The target is lactate racemase from Eubacteriales, possibly a single domain of it.

Target sequence: MRHNVYFSIIPKKPADIAISTNGGYPLDQNMYQSVKGMTAAEAACKNGGIIIMVSNCGDGHGGEGFYQALKNCESPQSLMDEILKIPQDETKPDQWEYQIQSRILMHHKVIYVMCEEYRAMAEEMGFETASDVNEALKRALDETGSGAHIAVIPDGVSVMVEKNQCGESQEF

Starting minibinder: PIDQTFVLPKEQKEKFEKVKKEYKKDPDGDEVTVDDFYEFYEYYKTQSGDNDGEKKKLKKMLKFLREVMSVVDEYD

All structures and changes in binding described here are computed predictions, and none has been measured.

Thr5Tyr and Glu31Trp, made together in the starting binder, are predicted to destabilize the complex severely. Thr5, on the binder's strand, hydrogen-bonds to target His149. Tyrosine loses that bond while keeping the backbone pairing and reaching target Tyr6 and Ala151. In a binder loop, Trp31 adds contact with target Asn4, but binder Val34 leaves target Val5. Two large rings beside target Tyr6 may crowd the site. The starting design remains the template, the best design so far and the base for the next variant.

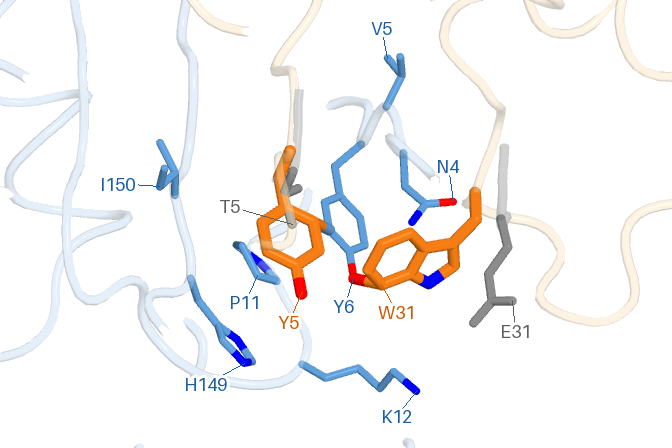
Thr5Tyr and Glu31Trp near target Asn4, Tyr6, Pro11 and His149, with old side chains gray, new ones orange and target residues blue. These views use one predicted model apiece and draw its polar contacts as dashes; the description keeps to bonds found in a majority of the models.

With Glu31Asp, Phe37Thr and Tyr75His, the design is far less likely to bind, by the model. Asp31 still meets target Tyr6, but the small Thr37 in the binder's second helix no longer reaches target Phe7. In the third helix, His75 keeps target Leu141 and a hydrogen bond to Asp142 but loses Lys138. Reduced aromatic packing in both places is a plausible cause.

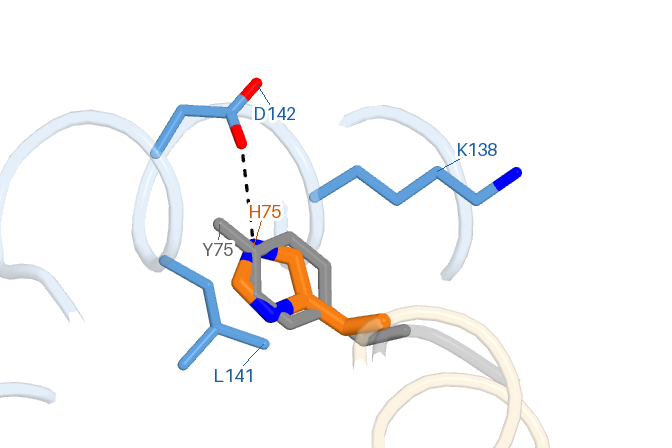
Tyr75His beside target Lys138, Leu141 and Asp142.

The variant Lys10Tyr, Tyr38Leu and Val72Asn is predicted to destabilize the complex greatly. It cannot be placed reliably on the target, so only the old contacts offer clues. Lys10 just grazes target Ile9 and Tyr38 has no lasting contact, whereas Val72 rests against target His3. A polar asparagine may suit that spot poorly, though the other mutations could disturb the binder's own fold.

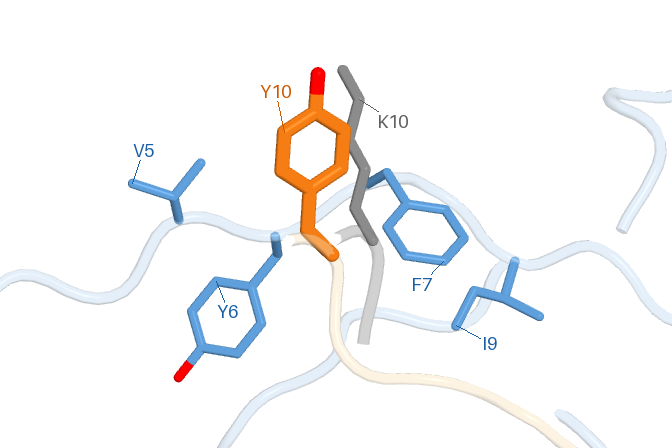
Lys10Tyr with target Val5, Tyr6, Phe7 and Ile9.

Val7Met with Tyr75Lys makes binding much less likely in the model, and no dependable arrangement emerges. In the template, Val7 lies against target Ile9 and Ile153, while Tyr75 covers target Lys138, Leu141 and Asp142. Methionine lacks the beta branching that favors a strand, and lysine replaces a ring with a positive charge near target Lys138. Either could be responsible.

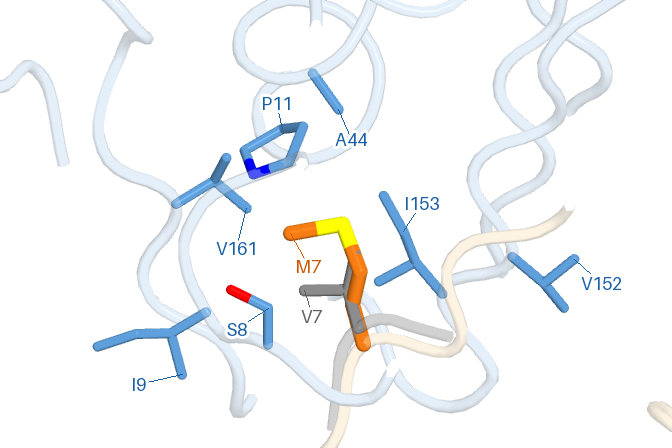
Val7Met among target Ile9, Pro11, Ile153 and Val161.

For Thr5Leu, Phe6Leu and Leu8Arg, all on the binder's strand, the prediction is a large destabilization, with the binder's position uncertain. The mutations remove the hydroxyl available to target His149, shrink the side chain lying against target Val5, Phe7 and Val152, and put a charge where leucine met target Phe7. Their effects cannot be separated.

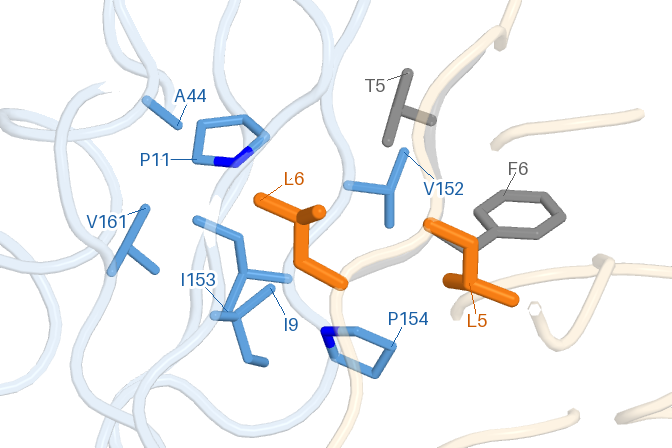
Phe6Leu and Thr5Leu near target Pro11, Val152, Ile153 and Pro154.

Combining Glu31Asp, Tyr38Leu and Glu74Ile leaves the design far less likely to bind, by the model, and yields no trustworthy complex. Glu31 touches target Tyr6 in the template, Tyr38 has no stable partner, and Glu74 only brushes target Lys138. Removing a negative charge near that lysine might matter, but these light contacts do not explain so large a loss.

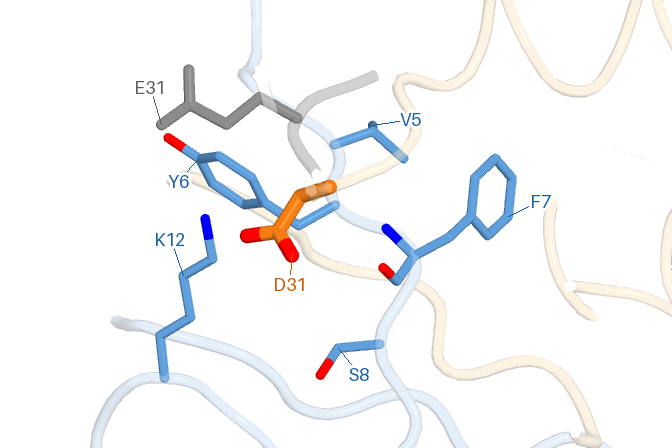
Glu31Asp, with the variant laid onto the earlier design's pose, near target Tyr6, Phe7 and Lys12.

Phe6His, Lys13Asp and Glu31Ile are predicted to destabilize the complex sharply. His6 loses both the packing of phenylalanine and its backbone hydrogen bonds to target Tyr6 and Ser8. Asp13, in the first helix, lets go of target Ser8 and Ile9, and Ile31 meets target Phe7 instead of Tyr6. The binder shifts, and its Ile2 leaves target Leu141 and Ile150. The more polar histidine may be a poor match for the nonpolar surroundings of position 6.

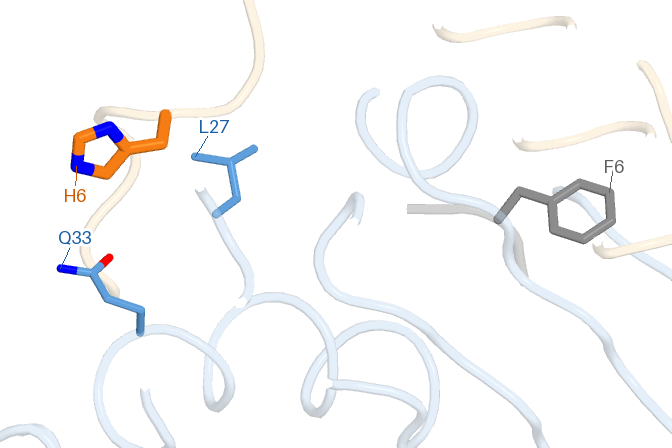
Phe6His, with the old binder laid onto the new pose, alongside target Leu27 and Gln33.

With Val7Ile and Asp35Glu, the design is more likely to bind, by the model. Ile7 keeps the backbone bond to target Val152 and the contact with Ile153, and meets target Pro11 and Val161 in place of Ile9. Isoleucine adds a carbon while staying beta-branched, unlike the methionine tried earlier, so it may fill this nonpolar patch without upsetting the strand. Position 35 in the second helix has no persistent target contact before or after, making Ile7 the likelier, though unproven, contributor. Both mutations enter the template.

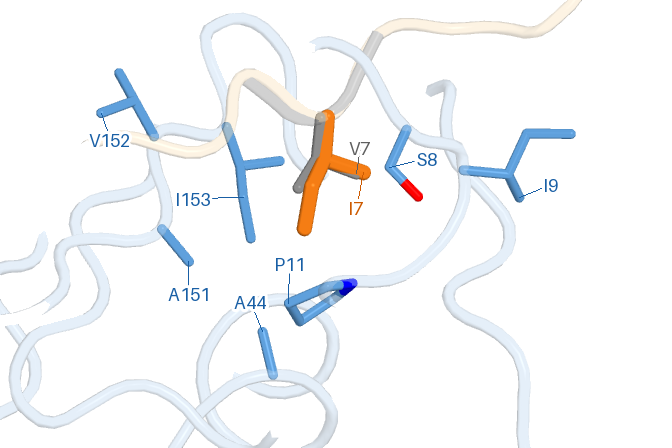
Val7Ile among target Ile9, Pro11, Val152 and Ile153.

Gln4Pro and Val71Ala are predicted to destabilize the complex. Proline has no amide hydrogen, and the strand's backbone bond from position 4 to target Tyr6 gives way to contact with target Ile150. The binder moves, and its Asp3 unpairs from target Ala148 and Ile150. In the third helix, Ala71 retains target Asn134 but falls short of Leu137 and Lys138. Both strand pairing and helix packing appear to suffer, and the template stays as it is.

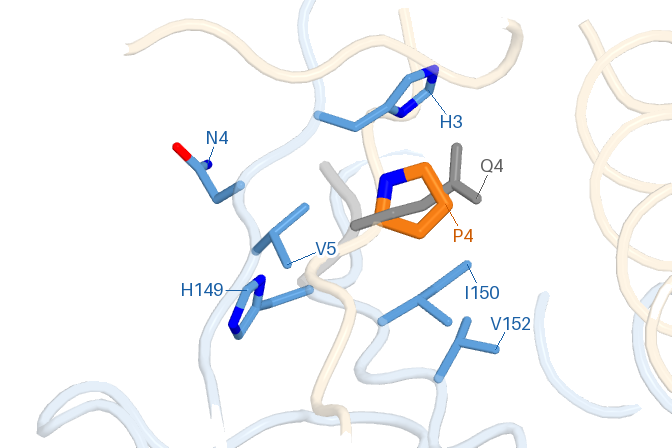
Gln4Pro near target Asn4, Val5, His149 and Ile150.

Val32Tyr, Asp73Glu and Asp76Gln are predicted to stabilize the complex. In the binder's loop, Tyr32 keeps valine's contact with target Phe7, extends to Val5 and makes a backbone hydrogen bond with target His3. Where Asp73 had no regular partner, the longer Glu73 reaches from the third helix to target Met1 and His3, hydrogen-bonding to the histidine. Gln76 turns a glancing contact with target Met1 into a firmer one. Together they seem to enclose the target's N-terminus more fully, and all three join the template.

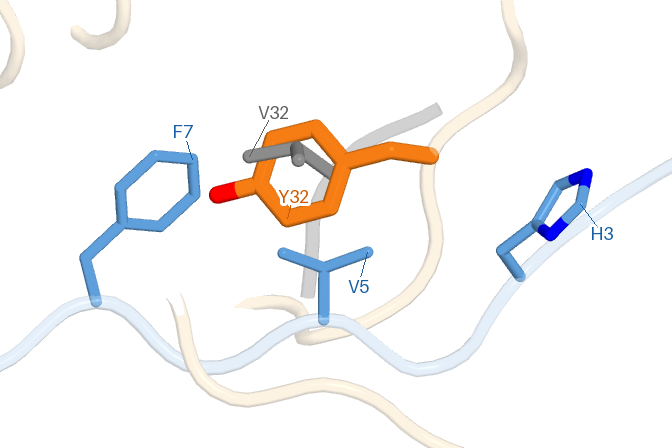
Val32Tyr, with the old binder laid onto the new pose, beside target His3, Val5 and Phe7.

Pro9Ser with Glu31Val lowers the modelled likelihood of binding, and neither is kept. Pro9, just beyond the binder's strand, touches target Ser158 and Val159, while serine retains only Ser158. Val31 gives up glutamate's packing and backbone hydrogen bond with target Arg2 for contact with Asn4, and binder Lys13 loses target Ile9. The cost may come from losing proline's rigid ring, an acid near the arginine, or both.

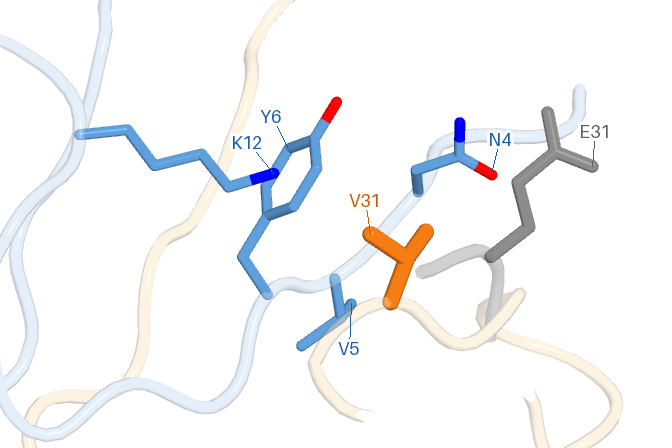
Glu31Val, with the old binder laid onto the new pose, near target Asn4, Val5 and Tyr6.

The pair Asp3Pro and Glu73Leu is predicted to destabilize the complex heavily, leaving its geometry unresolved. In the template, Asp3 pairs through its backbone with target Ala148 and Ile150 and hydrogen-bonds to His149. Proline probably interrupts that pairing, while a leucine side chain cannot reproduce the hydrogen bond from Glu73 to target His3.

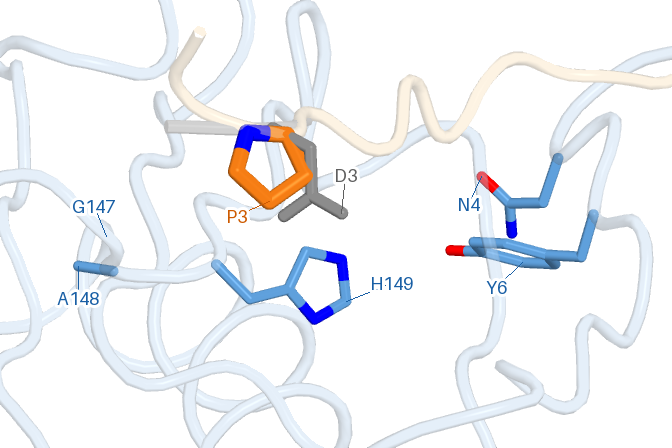
Asp3Pro beside target Tyr6, Ala148 and His149.

A variant carrying Thr5Trp and Tyr75His is much less likely to bind, by the model, which finds no convincing placement for it. Thr5 normally hydrogen-bonds to target His149, and Tyr75 lies across target Lys138 and Leu141 while bonding to Asp142. Bulk at position 5 and loss of tyrosine at 75 have each accompanied earlier setbacks, which suggests that the original residues fit well, although neither is tested alone.

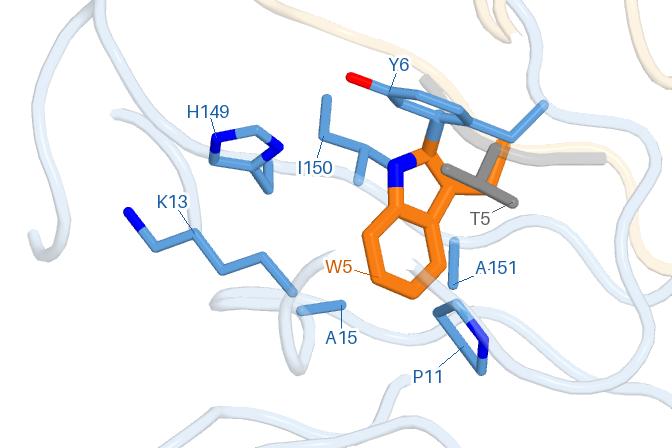
Thr5Trp near target Tyr6, Pro11, His149 and Ala151.

Phe6Leu, Asp30Glu and Lys60Tyr leave the predicted stability about the same. Leu6 holds target Phe7 and Val152 and gains Pro154, but loses Val5 and the backbone bond to Tyr6. In the loop, position 30 moves from target Val5 and Tyr6 to Ile9 and Ile10. In the third helix, Tyr60 settles against target Thr21, Gly23 and Gly24, where lysine only skimmed the glycines. Gains and losses may cancel. Leucine is tolerable at position 6 in this setting, but the template is unchanged.

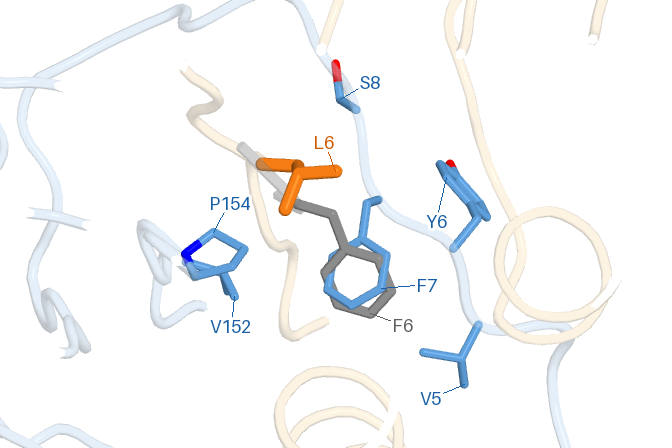
Phe6Leu among target Val5, Phe7, Val152 and Pro154.

With Lys20Asn and Met69Leu, the design is about as likely to bind as the template, by the model. Position 20 in the first helix has no sustained target contact in either form. In the third helix, Leu69 loses methionine's contact with target His3 and only grazes Phe7. New contacts elsewhere, including binder Tyr32 with target Ile9 and binder Glu73 with target Val5, may compensate. Neither mutation is carried forward.

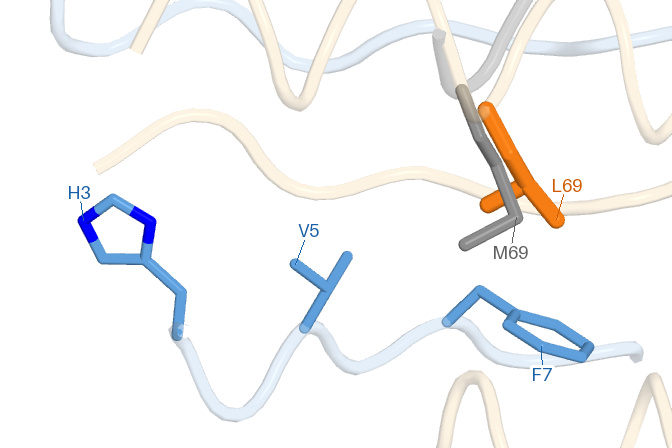
Met69Leu near target His3, Val5 and Phe7.

Phe37Thr, Val72Glu and Glu73Ala bring a large predicted destabilization, with no reliable bound structure. They remove the ring that meets target Phe7, place a charge where valine rests on target His3, and delete the side chain that reaches target Met1 and His3. All could loosen the hold on the target's N-terminal segment, and the template stands.

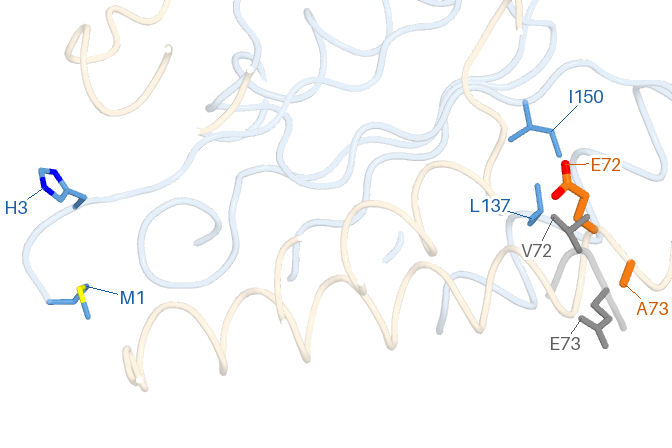
Val72Glu and Glu73Ala with target Met1, His3, Leu137 and Ile150.

The best design overall carries Val7Ile, Val32Tyr, Asp35Glu, Asp73Glu and Asp76Gln. It is predicted to be more likely to bind than the start, and its interface is modelled with confidence.

Final sequence: PIDQTFILPKEQKEKFEKVKKEYKKDPDGDEYTVEDFYEFYEYYKTQSGDNDGEKKKLKKMLKFLREVMSVVEEYQ

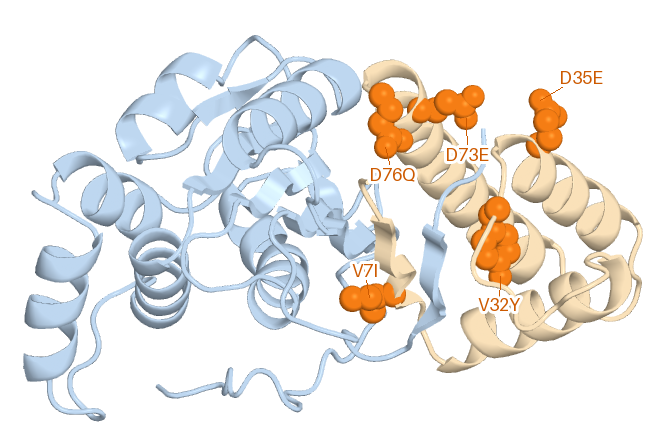
The whole final complex, with the target pale blue, the binder pale orange and side chains that differ from the start as orange spheres.

For this target, the predictions favor a binder strand at positions 3 to 8 that pairs with the target's backbone along Asn4 to Ser8 and Ala148 to Val152. Its preferred side chains are small and polar at 3 and 5, beside target His149, hydrophobic at 6, and hydrophobic and beta-branched at 7, with proline following at 9. Aromatic binder residues at 16, 32 and 37 gather around target Phe7, and binder Glu31 sits by target Arg2.

The binder's third helix supplies a nonpolar face, with Phe64, Leu65 and Val68 covering the patch formed by target Ile19, Val152 and Pro154, although no variant tests these positions. Further along, the favored designs have valines at 71 and 72, a long polar side chain at 73 that reaches target His3, and tyrosine at 75 against target Lys138, Leu141 and Asp142.

The predictions argue against proline within the binder's strand, bulky residues at 5, polar replacements at 6 or 72, and smaller side chains at 37, 71 or 75. Because every variant combines mutations, these preferences for individual positions remain inferences.